Researcher: The target is an HTH cro/C1-type domain-containing protein from Bacillota. The site mixes nonpolar helix surfaces with polar loops, so a binder has to cover the first without leaving hydrogen-bonding groups stranded on the second.

The target sequence is: MKLDRIKLITEMARRRMTVVEMAKITGISRVTITNVRSGKSCSAAVGYAIAKALNMDPADLLETTED

The starting nanobody is: QVQLQESGGGLVQAGGSLRLSCAASGNISGIFLMGWYRQAPGKERELVASILGGGLTFYADSVKGRFTISRDNAKNTVYLQMNSLKPEDTAVYYCAAARESSLSGKWGSVSAMAYWGQGTQVTVSS

Predicted starting complex, target first:
Amino acid sequence: MKLDRIKLITEMARRRMTVVEMAKITGISRVTITNVRSGKSCSAAVGYAIAKALNMDPADLLETTED
Amino acid sequence: QVQLQESGGGLVQAGGSLRLSCAASGNISGIFLMGWYRQAPGKERELVASILGGGLTFYADSVKGRFTISRDNAKNTVYLQMNSLKPEDTAVYYCAAARESSLSGKWGSVSAMAYWGQGTQVTVSS
Repeated sequence: MKLDRIKLITEMARRRMTVVEMAKITGISRVTITNVRSGKSCSAAVGYAIAKALNMDPADLLETTED
Repeated sequence: QVQLQESGGGLVQAGGSLRLSCAASGNISGIFLMGWYRQAPGKERELVASILGGGLTFYADSVKGRFTISRDNAKNTVYLQMNSLKPEDTAVYYCAAARESSLSGKWGSVSAMAYWGQGTQVTVSS
């Protein structure tokens, strides 16, 4: 699955949450978080954990489909 | 392969307490998400509580303030302390886990999990 990378970057910035801090909170590797922020796919477990670290509904963080 | 073994279920009177344990074994490297789910007869399996590798916890609204999830990293074991139990808490309780590379189908707290225990019955009598 892919997250909305712009929304993800924005919401992390609003919370002053770095990639290092996200990794510490979630237990997800910094490499994976960096990849997801760049628009690469992730597992549902990774997406769920990132959304929860941001105190967001996972559905609100999903990539908006554009044709 | 990851094996999850639940224990601690049983019969308890309303207002009572139980502590569930889930021990993880096998290839546990990279597991960062563990949690407890429950399924009552005729209902869908639902999240009860989860804990991330960094210690951040989450609870279903129906159990907030009554249940506490915790983790012992040295034993690769997750616990669910269930207090002030109600008949509505009666269900089979499952331990679940996921790692970064876990295959996923659809977005959802249940579909995000890759490994499941066999379940332990919790019955709360009035």

Modeller: The structures and outcomes here are predictions from a structural model, plausible but never checked by measurement. Numbering runs sequentially along each chain, with no antibody scheme.

At the start, the binder's F32 in CDR1 lies against target I28, A45, V46 and A49. In CDR3, E100 hydrogen-bonds to target S29, T32 and S43, while W107 rests on target M1, A44, Y48, P58 and L62. Each step changes the parent sequence, meaning the best design so far.

Researcher: Is S to N at position 104, in CDR3, a downgrade?

Modeller: Yes, a predicted downgrade. The serine fits against target S43 and A44, and with asparagine no reliable binding mode emerges. Space there may be tight.

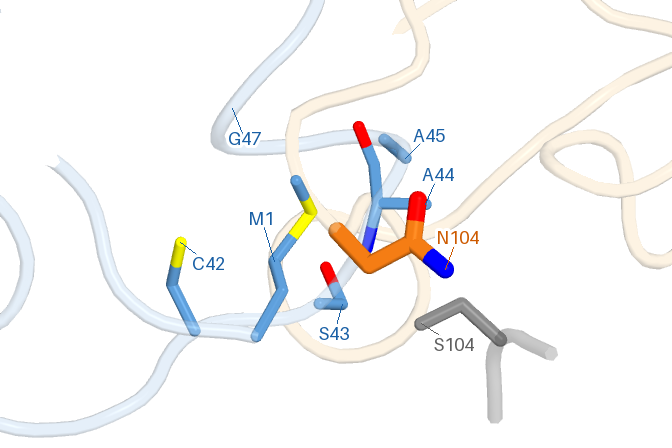
S to N at position 104, overlaid on the parent pose near target S43 and A44, with the old side chain gray, the new one orange and the target blue. Dashes in these pictures mark polar contacts in a single prediction; the text follows the consensus of the predictions, so the two can differ.

Researcher: Do F to D at position 58, in CDR2, and A to D at position 114, in CDR3, weaken binding?

Modeller: No, the prediction is equivalent. D58 replaces ring packing against target K52 with a salt bridge, and D114 makes no lasting contact. The binder shifts and trades hydrogen bonds elsewhere, which may offset any benefit from the charge pair.

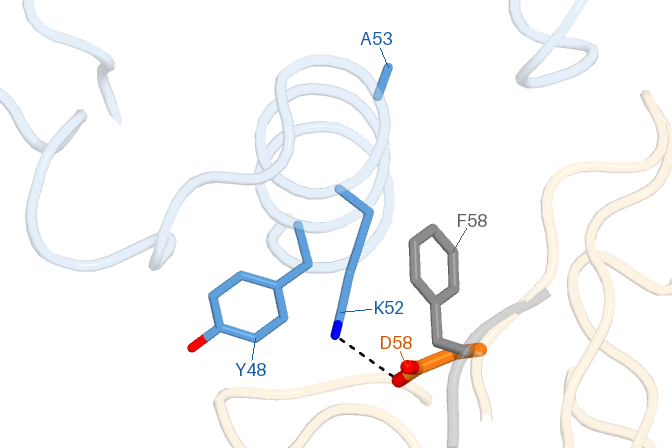
F to D at position 58, with target Y48 and K52.

Researcher: Does F to T at position 32 push affinity up or down?

Modeller: Sharply down, as modelled, with no credible pose. Threonine is short and partly polar, so it probably cannot cover the nonpolar patch under the ring.

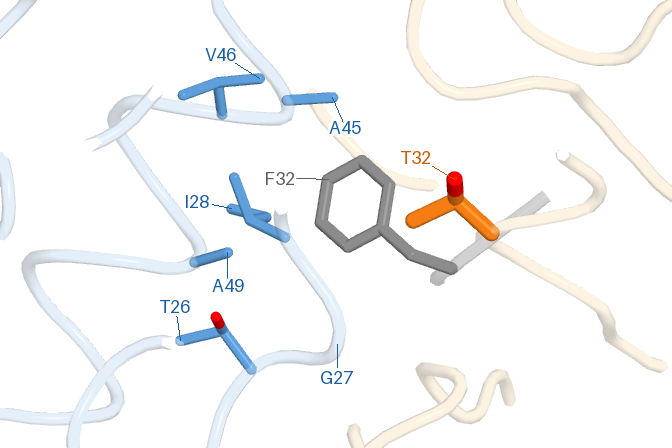
F to T at position 32, with target I28, A45, V46 and A49.

Researcher: Take G to V at position 54, L to R at position 56, S to K at position 104 and S to A at position 109. Does that outperform the parent sequence?

Modeller: No, it is predicted to underperform badly. In CDR2, G54 skims target K24 through G27, and L56 lies on target I25. Added bulk or charge there or at 104 could explain the uncertain pose, but the effects cannot be separated.

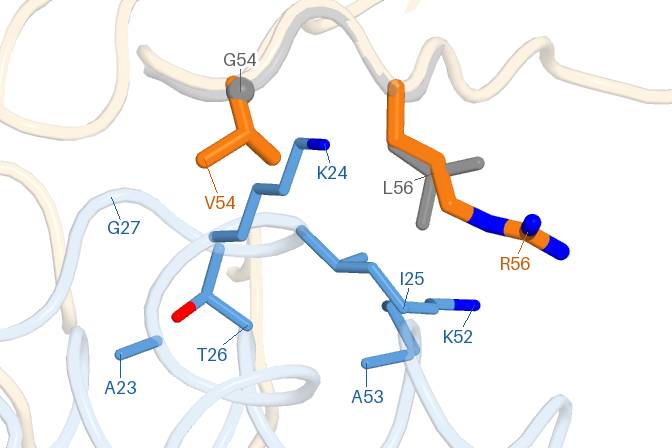
L to R at position 56 and G to V at position 54, overlaid near target I25 and T26.

Researcher: Would S to P at position 109, in CDR3, give me a better binder?

Modeller: Yes, a better one is expected, and it becomes the parent sequence. Neither residue holds a contact with the target, so contacts don't explain the gain. Proline may stiffen the loop carrying W107.

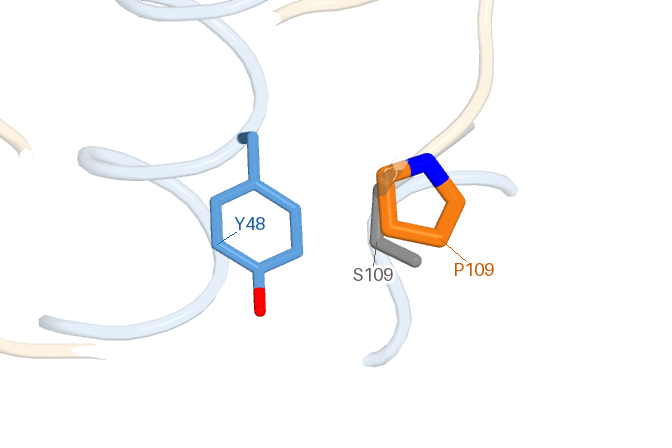
S to P at position 109, with target Y48.

Researcher: With F to Y at position 32 and G to Y at position 53, is binding tighter?

Modeller: No, predicted binding is far weaker, and the pose becomes unreliable. Y32 brings a hydroxyl to a nonpolar patch, and Y53 adds a ring where the CDR2 backbone hydrogen-bonds to target T26. Either could be responsible.

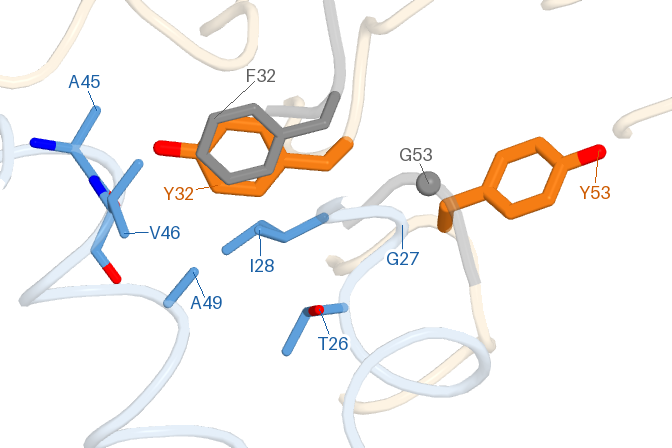
F to Y at position 32 and G to Y at position 53, with target T26, I28 and V46.

Researcher: Is it a downgrade to combine F to W at position 32, L to I at position 52, L to W at position 56 and A to P at position 112?

Modeller: Yes, a severe one in the model, with no settled pose. All four touch the target: L52 meets its T26 and A49, for example, and A112 its A44 and A45. The replacements are still hydrophobic, which suggests shape matters too.

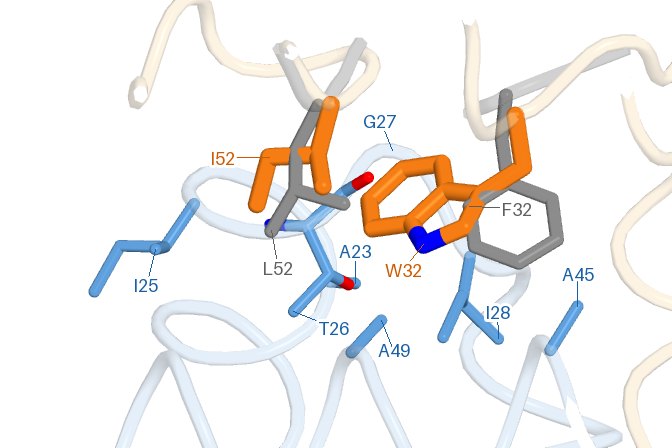
F to W at position 32 and L to I at position 52, overlaid near target T26, I28 and A49.

Researcher: Do L to Q at position 52, G to L at position 54, R to N at position 99 and K to R at position 106 make a weaker binder?

Modeller: Yes, much weaker by prediction, and it cannot be placed with confidence. Q52 makes a hydrophobic contact polar, and L54 may crowd a backbone hydrogen bond to target I25. The two CDR3 positions only graze the target, so I suspect CDR2.

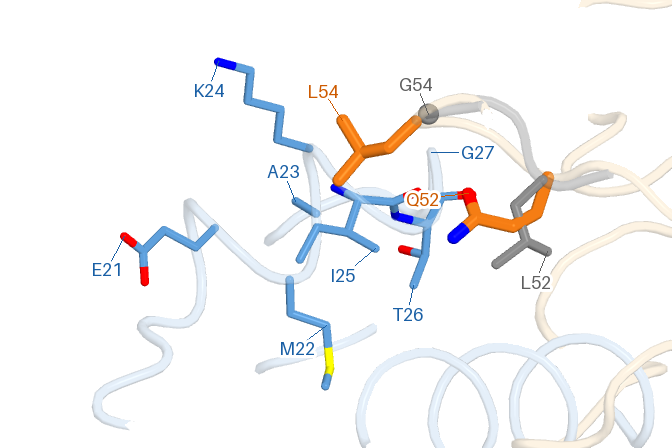
G to L at position 54 and L to Q at position 52, overlaid near target I25 and T26.

Researcher: Which way do F to N at position 32 and L to I at position 33 move affinity?

Modeller: Down, the model says. N32 merely brushes target T26 through I28, leaving the ring's patch largely uncovered, which is the likely cost. Position 33 swaps target A45 for Y48, and the binder's E100 loses touch with target V46.

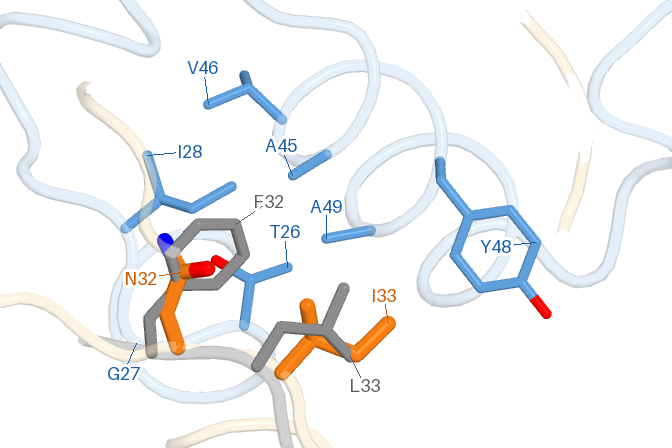
F to N at position 32 and L to I at position 33, with target I28, A45 and Y48.

Researcher: Does a variant with S to R at position 50, F to V at position 58, E to D at position 100 and S to P at position 102 outperform the parent sequence?

Modeller: No, it falls far short in the prediction and finds no dependable pose. Aspartate may be too short to reach target S29 and T32, or arginine may crowd target Y48. Neither is tested alone.

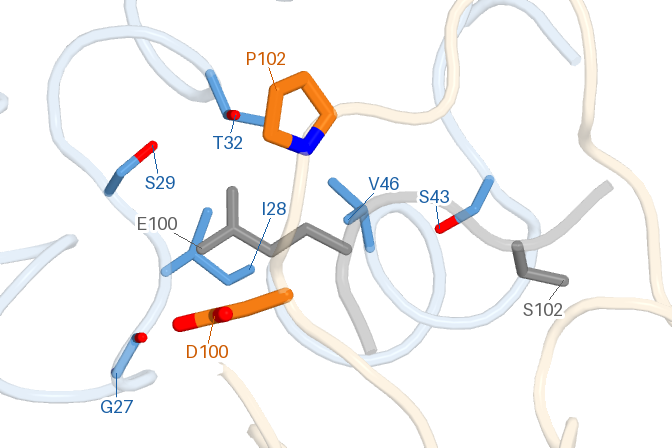
E to D at position 100 and S to P at position 102, overlaid near target S29, T32 and S43.

Researcher: Would ordering G to R at position 53 get me a better binder?

Modeller: No, an equivalent one is expected. A backbone hydrogen bond to target T26 gives way to packing and hydrogen bonding with target G27, and the binder's L56 moves from target I25 to A53. It looks like an even trade.

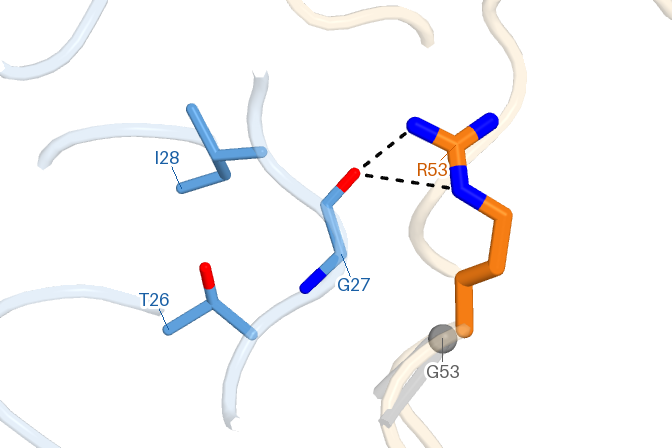
G to R at position 53, with target T26 and G27.

Researcher: Do F to N at position 32 and A to G at position 98, in CDR3, tighten binding?

Modeller: No, computed binding is far weaker, with no convincing pose. A98 hardly reaches target A45, so losing nonpolar cover at 32 is the likelier cause.

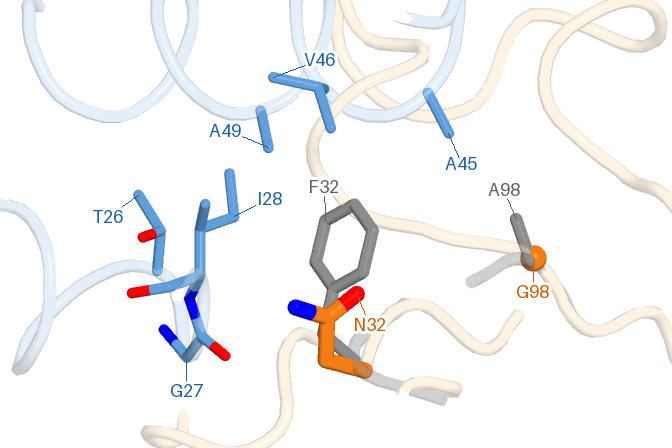
F to N at position 32 and A to G at position 98, overlaid near target I28 and A45.

Researcher: Should S to G at position 102 count as a downgrade?

Modeller: No, it is predicted to be a lateral move. Both residues only graze target S43. The binder's S104 gains a hydrogen bond to the backbone of target M1, while its E100 loses contact with target V46.

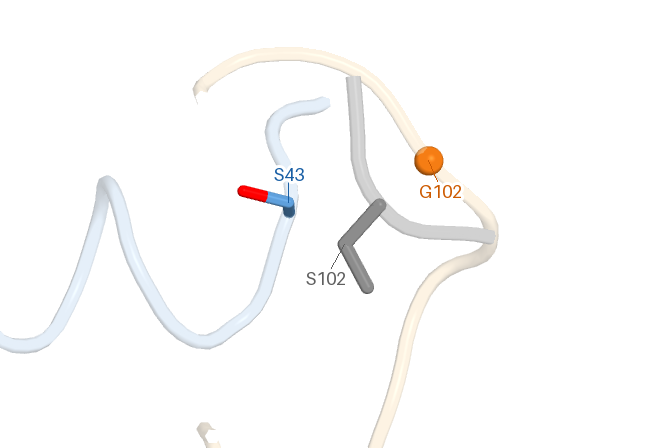
S to G at position 102, with target S43.

Researcher: Is the binder weaker with F to H at position 58 and R to E at position 99?

Modeller: Not weaker, just equivalent as modelled. Packing on target K52 and a faint contact with target S43 both disappear, so neither seems essential, though the pose differs and that clouds the comparison.

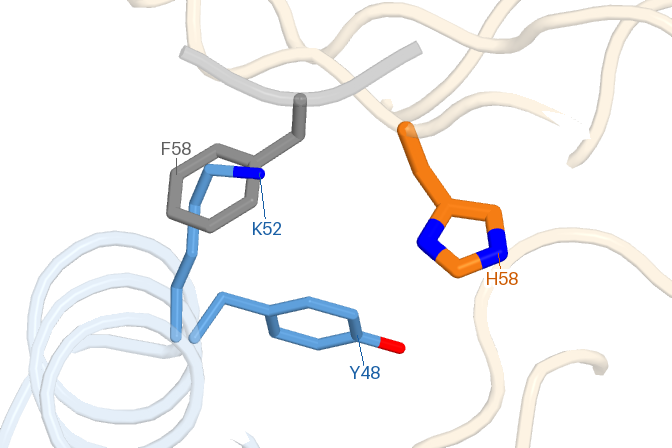
F to H at position 58, with target Y48 and K52.

Researcher: Does K to L at position 106 raise or lower affinity?

Modeller: Neither, the prediction suggests. Lysine brushes target A44 and leucine finds nothing to hold, as fits a peripheral position. A hydrogen bond from the binder's S50 to target Y48 appears without a clear benefit.

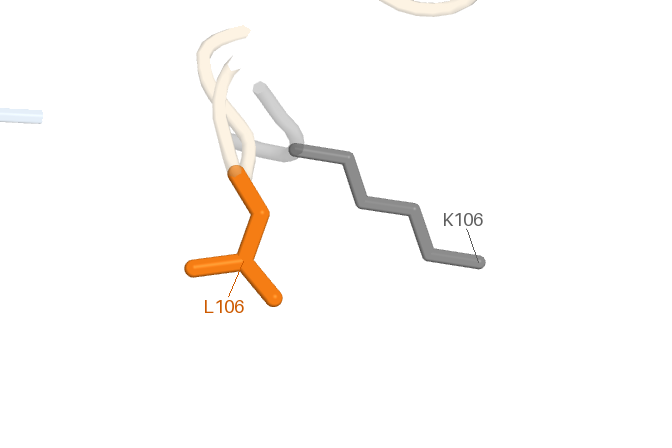
K to L at position 106, with no target residue close enough to draw.

Researcher: Do F to P at position 58 and S to G at position 102 outperform the parent sequence?

Modeller: Yes, by a wide predicted margin, and both are carried forward. Proline keeps the packing on target K52, while the binder's S50 and framework L47 now pack against target Y48, with S50 also hydrogen-bonding to it. G102 changes little alone, so the gain probably comes from proline or the pairing. The smaller ring may let the binder settle around that tyrosine.

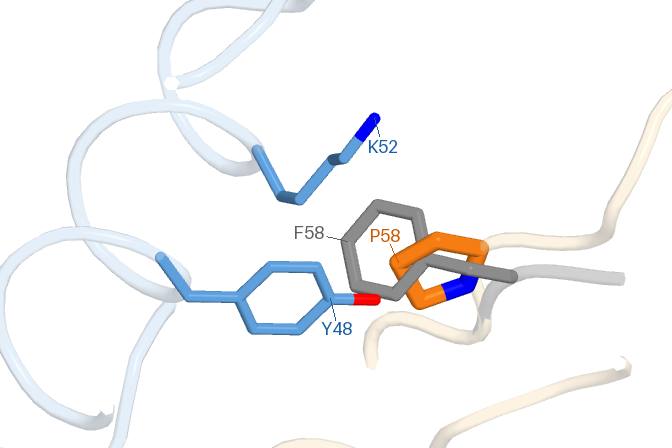
F to P at position 58, with target Y48 and K52.

Researcher: Would I get a better binder from F to L at position 32, G to R at position 53, A to G at position 98 and A to D at position 114?

Modeller: Yes, a better one is expected, and all four enter the parent sequence. L32 still covers target I28, A45 and V46, giving up A49 and reaching G27. R53 hydrogen-bonds to the backbone of target G27, and the binder's G54 switches its backbone bond from target I25 to T26. Positions 98 and 114 have little or no contact. No single substitution can take the credit.

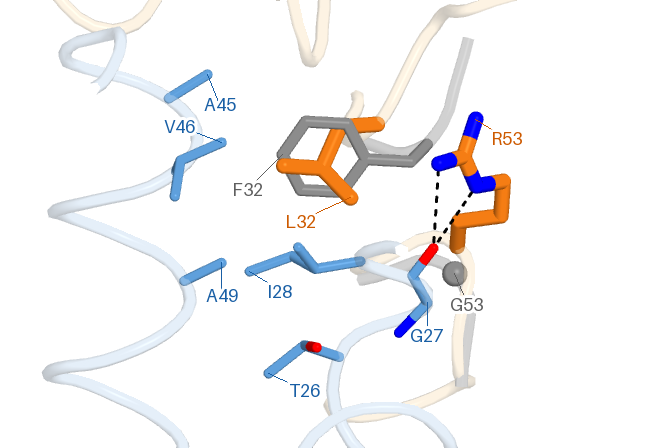
F to L at position 32 and G to R at position 53, with target G27, I28 and V46.

Researcher: Does it bind more tightly with L to N at position 32 and R to Y at position 99?

Modeller: No, modelled binding is much weaker, with no trustworthy pose. R99 only skims target S43 and A45, whereas asparagine again puts a polar group on the nonpolar patch, the more probable cause.

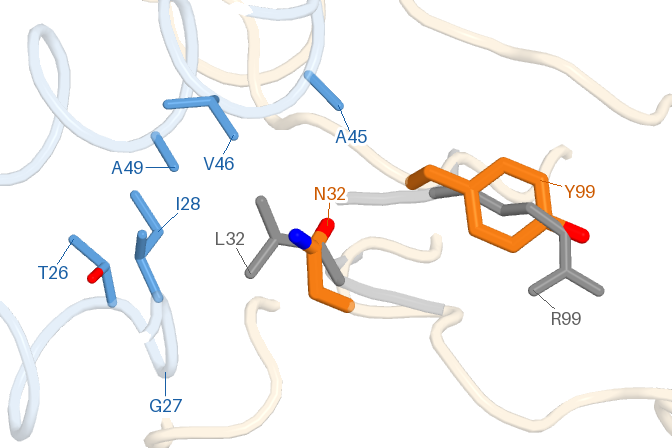
L to N at position 32 and R to Y at position 99, overlaid near target I28 and A45.

Researcher: Are G to N at position 54 and G to H at position 102 a downgrade?

Modeller: Yes, a large predicted one, and the pose is uncertain. G54 bonds to the backbone of target T26, and G102 lies beside target S43. A larger residue may not fit at one or both.

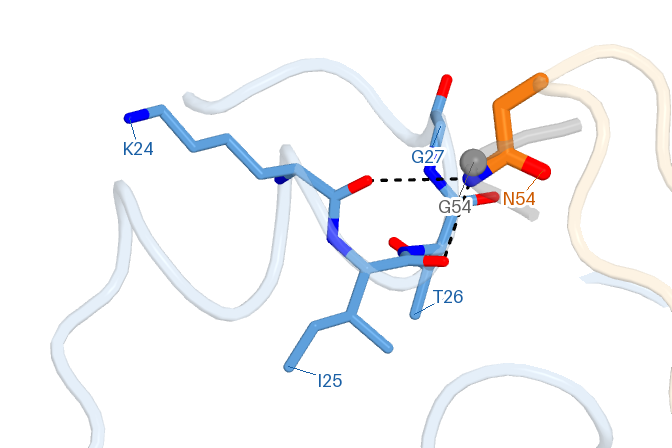
G to N at position 54, with target I25, T26 and G27.

Researcher: Which design is best overall, and what does this target want?

Modeller: The best carries L32, R53, P58, G98, G102, P109 and D114. It is predicted to bind far better than the start, with a confidently modelled interface.

Its sequence is: QVQLQESGGGLVQAGGSLRLSCAASGNISGILLMGWYRQAPGKERELVASILRGGLTPYADSVKGRFTISRDNAKNTVYLQMNSLKPEDTAVYYCAAGRESGLSGKWGPVSAMDYWGQGTQVTVSS

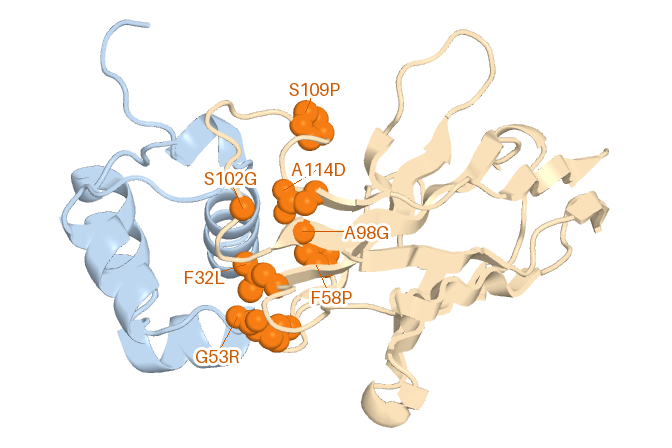
The final complex, with the target pale blue, the binder pale orange and side chains that differ from the start as orange spheres.

The predictions favor leucine or phenylalanine at binder position 32, over target I28, A45 and V46. They favor surrounding target Y48 with the binder's L33, L47, S50, W107 and A112, and placing proline at 58 beside target K52 and at 109 within CDR3. Binder L52 and L56 supply further nonpolar cover, and E100 provides the polar anchor at target S29, T32 and S43. Neither it nor W107 is tested alone, so their importance is inferred from contacts.

The predictions argue against small polar residues at 32 and against enlarging S104. Every variant that replaces G54 also fares badly, though always alongside other substitutions, so glycine is the safer choice against the target's backbone.